Designing a minibinder against ATP synthase subunit delta

The target is ATP synthase subunit delta from Flavobacteriia bacterium.

Target sequence: MKSTKSAIRYAKALLEMSIEQNIIDVILFDMQRIVTMADGSKEFVIFLNSPVVKSDKKILIIDKLLPKLQPLSSAFISLLTKNGRAPILHFIASGFVSLVEQHRGIVSGTITSAVALNEESRKKILSKLSATIQGELKLTEKINPALIGGFIITIGDKQIDASVSQQLKNLRQELTQ

Starting binder sequence: MSKVDELALKFMEEGFKNFNKAYEKRKKSGDFPDRDELQDEFVEVMAKEAFRKARAVVKLEEQ

Co-folded model of the target and the binder:
């Protein structure tokens, strides 16, 4: 997605500024507040995308919705908004969170299964993955009933597909090729 | 906010303004690249140059 590519570029710039002054944690907190607000409020996302709200007003409204932002966070948001990039602010914030995790050796991923994993299965999967991955592993669990069984693990843009659905597709291809 | 960060943000703002001026002079009707998409391709370079300039200014002021 082109918005994601643009967002990560801005997020990298913000990370460099945060490292320069050793303030990653406080800027991270601000970016997480933006992500949380965008996830919880369609109205916030609609507001960011609005072509009729002038940049100066957008900056004022953002300050009211997200009070007590760090000076760097506020100045960076002002730069983005004046340059017409408010619509991707929440993608920038999400990208920054991801980049900080990478900077700190945190490996984030998703495990998708047809039904909720029991605690024993979750522990076994986490244990095996942790032994093979450099860094601290964080997995978010998702449910997709369209999977017959098994699971899919996604880390970044890489995927391990151990689902029954994929196994059936592979077998079908071998039989019909 | 550090003096380096403050200056770097000002230099980035100048960079966007300069890009916008150059784009408007060169753009053509029809199938010309979108300004924001093209500009965003250069953000990392613009940011690195902005920091280089900001660090140089701060160093000179310390002499």

All structures and binding outcomes here are computed predictions, not measurements.

Problem: The starting binder is the parent. Its S2 hydrogen-bonds to target Q21, V43 rests against target R9 and Y10, and E49 has no steady contact. What does S2T/V43I/E49A do?

Solution: It brings a large predicted loss, so the parent stays. The candidate has no reliable bound structure, and no single substitution can be blamed.

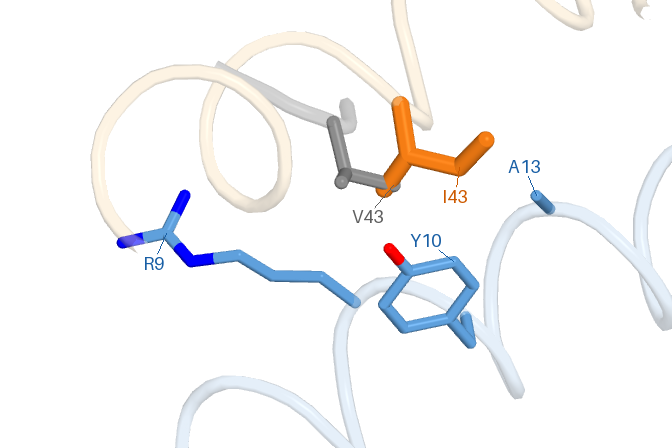
V43I near target R9, Y10 and A13, with the old side chain gray, the new one orange and target residues blue. Each close-up shows one of several predicted models, with close polar atoms joined by dashes; a bond that most other predictions lack is treated as absent in the text.

Problem: Binder N20 only grazes target N83. How does N20L fare?

Solution: The predicted loss is large, and the binding mode becomes uncertain. So faint a contact does not explain this, though a polar side chain may be needed here.

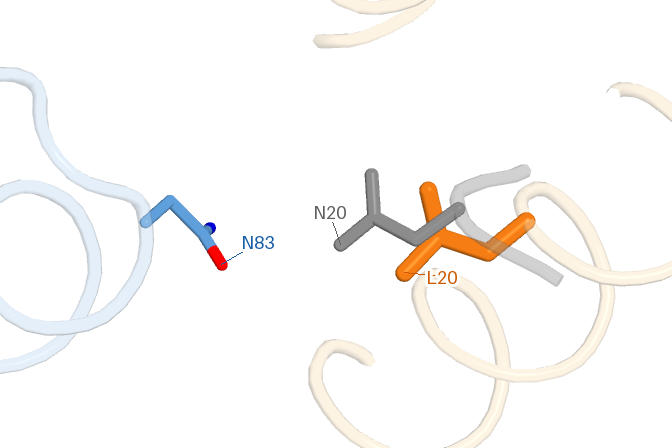
N20L beside target N83.

Problem: Binder M1 lies against target P71, L72 and A75, F16 against target Y10, L79 and N83, and F51 against target E16 and M17. What follows from M1K/F16E/F51H?

Solution: A large predicted loss follows, with no dependable placement. Making these nonpolar side chains charged or polar probably undermines hydrophobic packing.

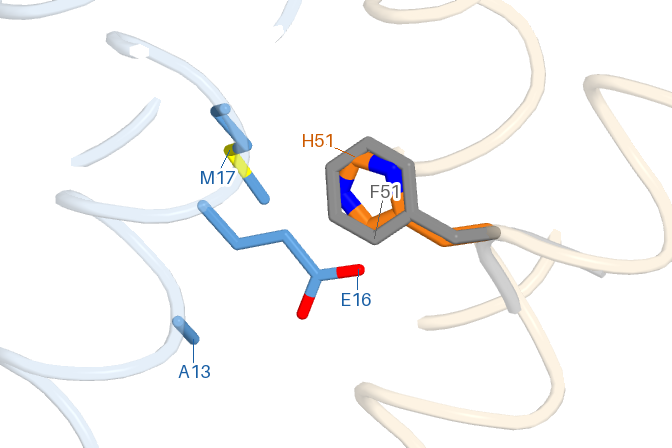
F51H laid onto the parent's pose, near target A13, E16 and M17.

Problem: Binder M12 packs against target L79. What is the effect of M12A?

Solution: This candidate also takes a large predicted loss and cannot be placed with confidence. Alanine is probably too short to reach the target's leucine.

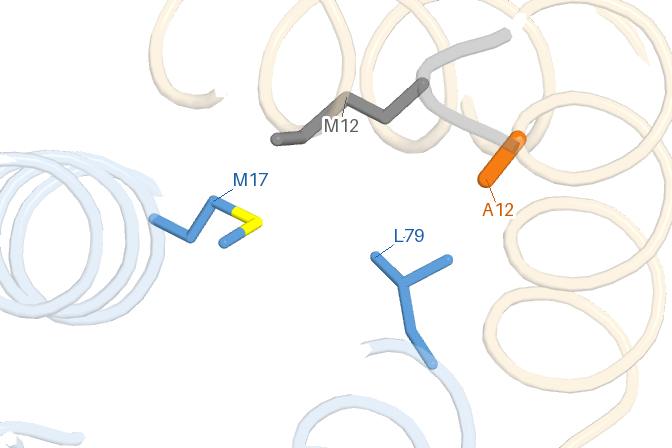
M12A with target M17 and L79.

Problem: Binder F16 contacts target Y10, L79 and N83, and binder N20 brushes that same asparagine. How does F16L/N20D compare?

Solution: It shows a large predicted loss and no trustworthy complex. The missing ring, the added charge or both could be responsible.

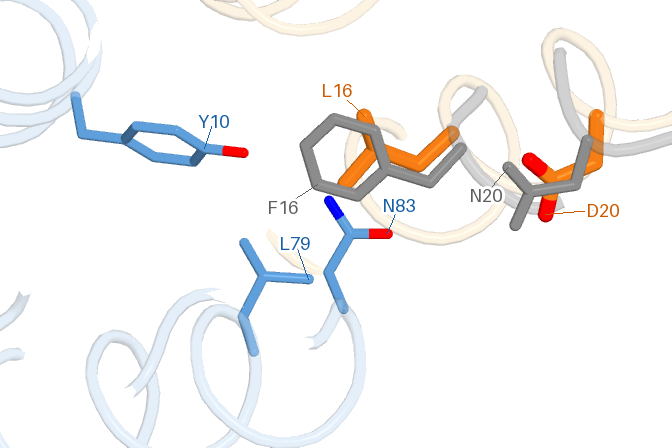
F16L/N20D with target Y10, L79 and N83.

Problem: Binder E13 and F16 both touch target L79, while E41 barely reaches target R9. What happens with E13P/F16L/E41I?

Solution: The result is a large predicted loss, with the binder's position unresolved. Proline lacks the backbone NH that helical hydrogen bonding needs and may distort the first helix, but the other substitutions could contribute.

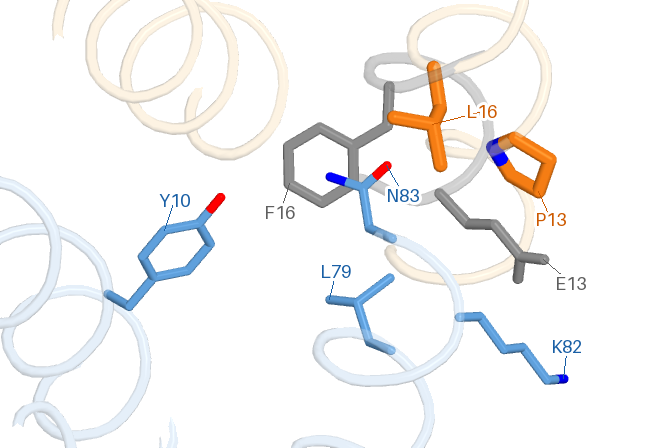
E13P/F16L laid onto the parent's pose, near target Y10, L79, K82 and N83.

Problem: Binder S2 hydrogen-bonds to target Q21, E13 leans on target L79, and loop residue P33 has no steady partner. What about S2T/E13K/P33E?

Solution: Again the predicted loss is large and the arrangement uncertain. The new lysine may repel nearby target K82, although its effect is not isolated.

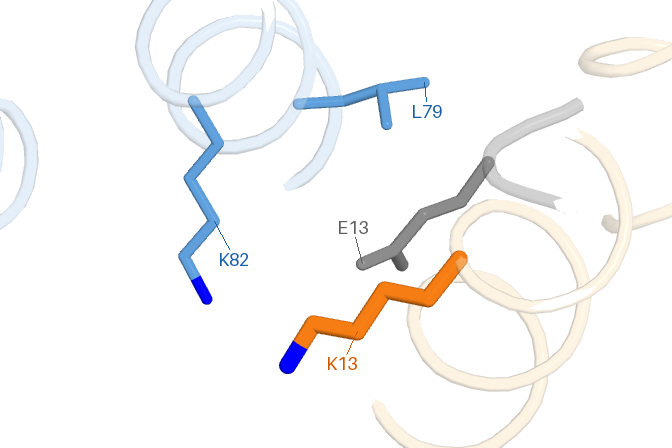
E13K near target L79 and K82.

Problem: Binder F51 sits against target E16 and M17. What does F51Y change?

Solution: One added hydroxyl produces a large predicted loss, leaving no credible bound model. The site may accommodate a bulkier, more polar ring poorly.

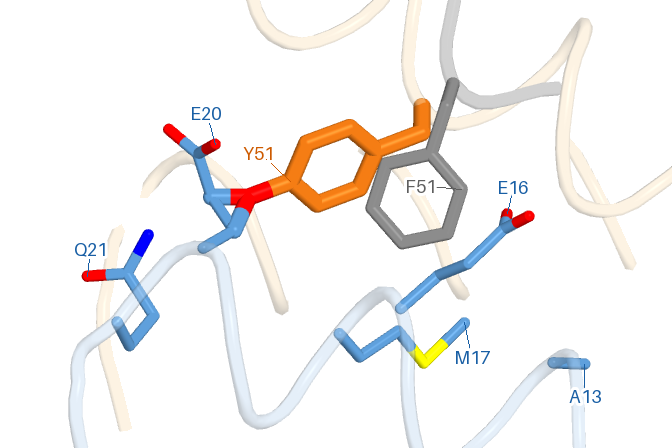
F51Y among target A13, E16, M17, E20 and Q21.

Problem: Binder D40 hydrogen-bonds to target S6 and Y10 and forms a salt bridge with target R85. Binder E44 touches target R9 and pairs with target K12, and F16 meets target Y10, L79 and N83. How does F16L/D40N/E44Q perform?

Solution: It suffers a large predicted loss and has no well-defined pose. Neutral amides cannot form those salt bridges, a plausible cost alongside losing the ring.

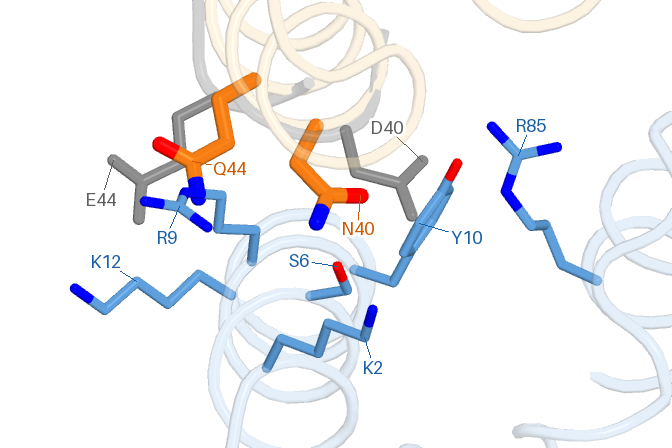
D40N/E44Q laid onto the parent's pose, near target S6, R9, Y10, K12 and R85.

Problem: Binder D36 meets target R85 through packing, a backbone hydrogen bond and a salt bridge. What is the outcome of D36N?

Solution: This is a large predicted gain, and the candidate becomes the parent. N36 retains only the packing, while binder Q39 shifts its hydrogen bonds from target N83 and R85 to target Y10 and the N83 backbone. Binder D40 already pairs with R85, so a second acid may be unnecessary, and removing it may let the helix settle better.

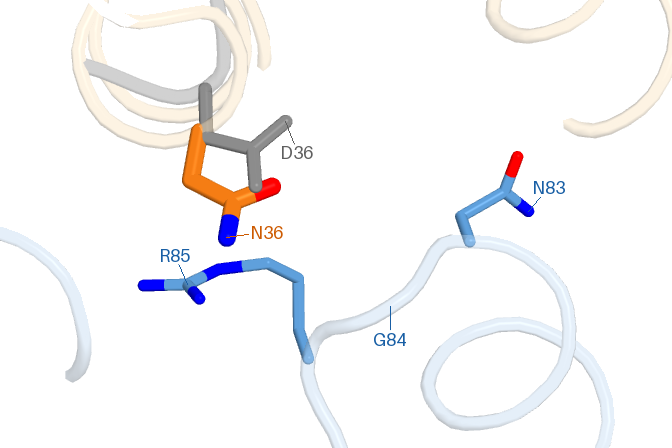
D36N beside target N83, G84 and R85.

Problem: Binder D5 now touches target M17 and E20, L9 touches target M17 and F76, and Q39 hydrogen-bonds to target Y10 and the N83 backbone. What comes of D5L/L9M/Q39M?

Solution: A predicted gain makes this the next parent. L5 contacts target Q21 and L72, M9 spans target M17, L72, A75 and F76, and M39 lies along target N83 and R85. Binder E13 also gains a salt bridge to target K82. Broader nonpolar coverage probably helps, though the substitutions share the credit.

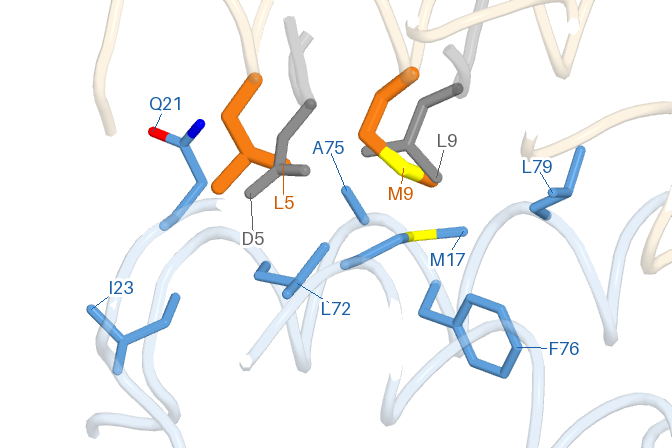
D5L/L9M with target M17, Q21, L72, A75 and F76.

Problem: Binder R35 hydrogen-bonds to the backbone of target N83, while E37 and R55 form salt bridges with target K2 and E20, respectively. How does R35K/E37Y/R55F do?

Solution: The parent stays, as this is a predicted loss. K35 and Y37 have no steady contacts, and F55 only skims target E20 and Q21. The forfeited polar links are the likely cost.

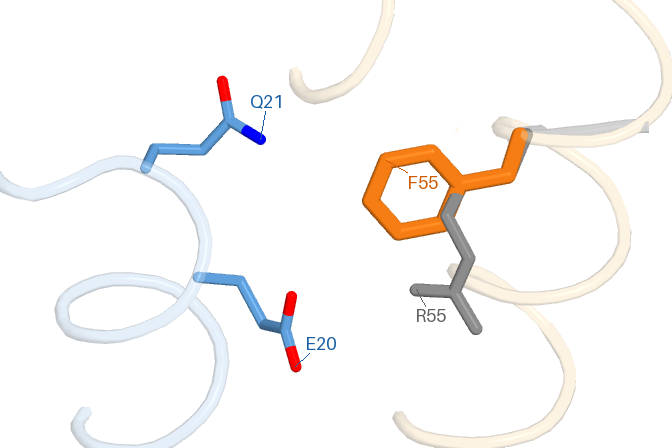
R55F near target E20 and Q21.

Problem: Binder F16 currently packs against target L79 and N83. What does F16R do?

Solution: It causes a large predicted loss. The arginine still touches L79 but brings its positive charge close to target K82, and binder M9 loses target M17 and F76. Repulsion probably compounds the loss of the ring.

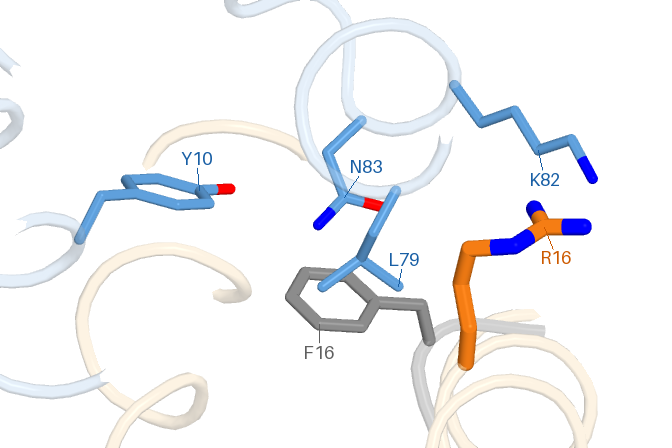
F16R with target Y10, L79, K82 and N83.

Problem: Binder L5 contacts target Q21 and L72, and F16 contacts target L79 and N83. How does L5F/F16I compare?

Solution: Here the predicted loss is large. F5 lies against target P71 and L72, I16 keeps only L79, and binder M9 loses target M17 and L72. Both replacements are hydrophobic, which suggests that shape matters too.

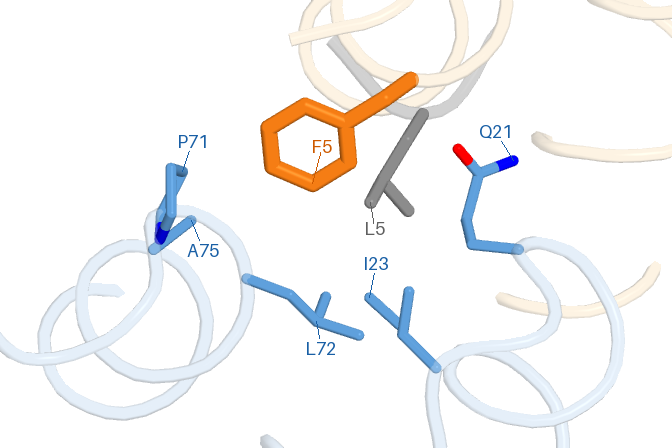
L5F among target Q21, I23, P71, L72 and A75.

Problem: Binder E13 pairs with target K82, and E41 lightly touches target R9. What results from E13A/E41P?

Solution: A large predicted loss results. A13 of the binder merely grazes target L79, P41 packs against R9, and binder M39 loses target N83 and R85. The missing salt bridge and a proline inside the second helix are both plausible causes.

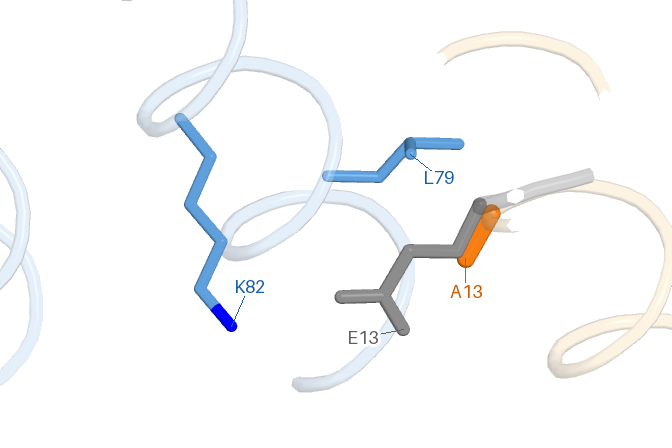
E13A near target L79 and K82.

Problem: Binder L5 meets target Q21 and L72, while E44 lies against target R9 and K12, forming a salt bridge with R9. What is the effect of L5N/E44R?

Solution: The candidate shows a predicted loss. N5 keeps only Q21, and R44 pairs with target E16 but sits near the like charge of K12. That new pair apparently cannot offset the repulsion and lost contacts.

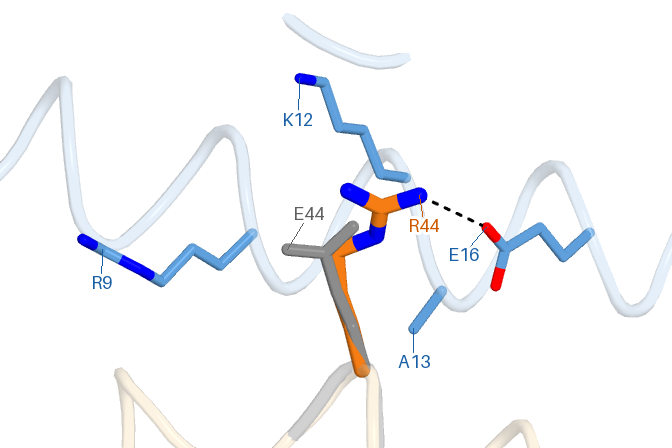
E44R with target R9, K12, A13 and E16.

Problem: Binder M9 reaches target M17, L72, A75 and F76, and R35 bonds to the backbone of target N83. How does M9I/R35N fare?

Solution: It incurs a large predicted loss. I9 touches only A75, N35 has no steady contact, and binder E13 loses its salt bridge to target K82. Both shorter side chains probably lack the necessary reach.

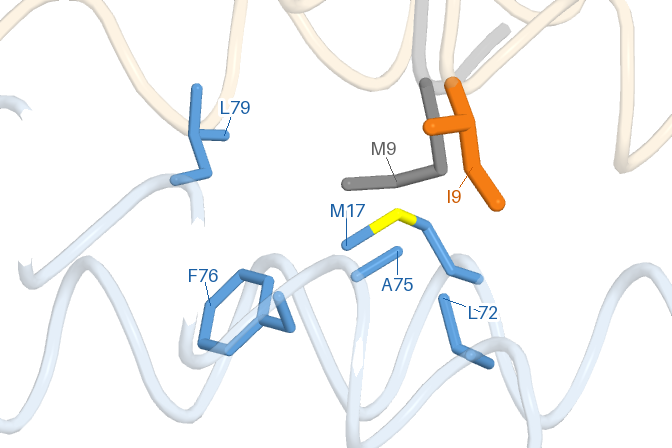
M9I among target M17, L72, A75, F76 and L79.

Problem: Binder V4 barely touches target Q21, and F51 rests on target M17 and E20. What happens with V4L/F51L?

Solution: The pair yields a predicted gain and is carried forward. L4 reaches target E20, and L51 contacts target E16, M17 and E20. Binder M9 adds target L79 and A47 meets target A13, while L5 trades target L72 for M17. The smaller residue at 51 may let the helices fit more closely, though L4 could also contribute.

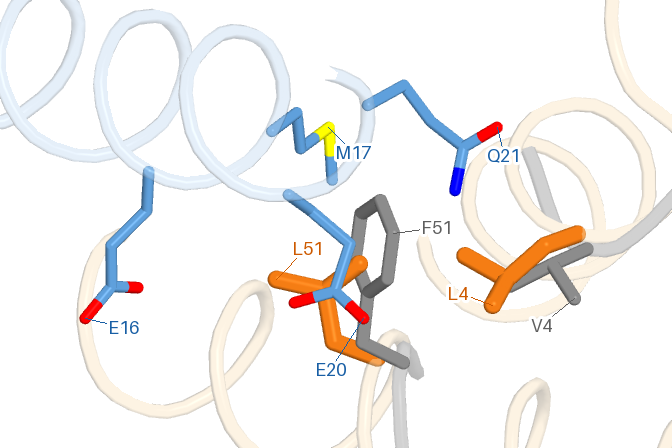
V4L/F51L with target E16, M17, E20 and Q21.

Problem: Binder S2 hydrogen-bonds to target Q21, M12 touches target M17 and L79, and L51 touches target E16, M17 and E20. What does S2T/M12F/L51Y do?

Solution: It gives a predicted loss, and the parent is retained. T2 keeps its hydrogen bond, F12 adds target F76, and Y51 gives up E16 but hydrogen-bonds to Q21. Binder L4, L5 and M9 lose target E20, M17 and F76, respectively, suggesting that the rings displace their neighbors.

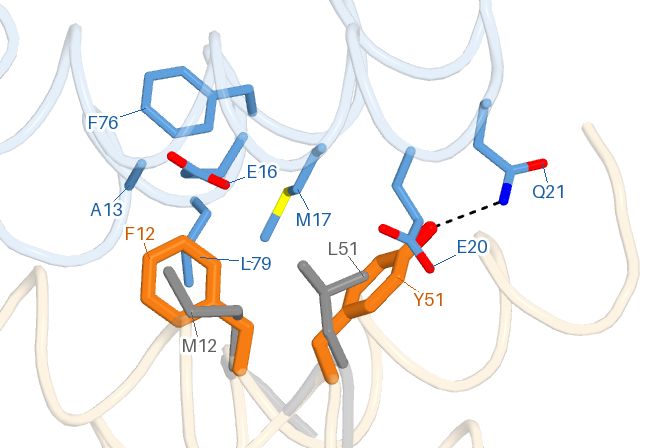
M12F/L51Y with target E16, M17, E20, Q21, F76 and L79.

The best design carries V4L/D5L/L9M/D36N/Q39M/F51L. It has a confidently modelled interface and a large predicted gain over the start.

Final binder sequence: MSKLLELAMKFMEEGFKNFNKAYEKRKKSGDFPDRNELMDEFVEVMAKEALRKARAVVKLEEQ

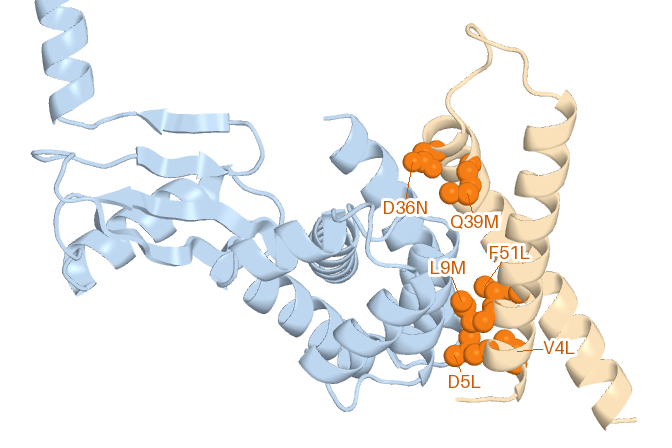
The final complex, with the target pale blue, the binder pale orange and side chains that differ from the start as orange spheres.

The predictions favor well-fitted nonpolar side chains over target M17, L72, A75, F76 and L79: leucine at binder position 5, flexible methionines at 9 and 12, and phenylalanine at 16. Leucines at 4 and 51 cover the area around target E20, and methionine at 39 lies along target N83 and R85. Many of these preferences come from combined substitutions, so their individual contributions remain uncertain.

Around this core, the predictions favor complementary charges: binder E13, E37, D40 and E44 facing target K82, K2, R85 and R9, respectively, and binder K48 and R55 facing target E16 and E20. Binder N20 and R35 supply hydrogen bonds to target N83. Position 36 does better with neutral asparagine than with aspartate, even at the price of a salt bridge.

They disfavor replacing binder F16, trimming M12 to alanine, and putting leucine at 20 or tyrosine at 51. Positive charges near target K12 or K82 and prolines within the binder's helices also appear best avoided.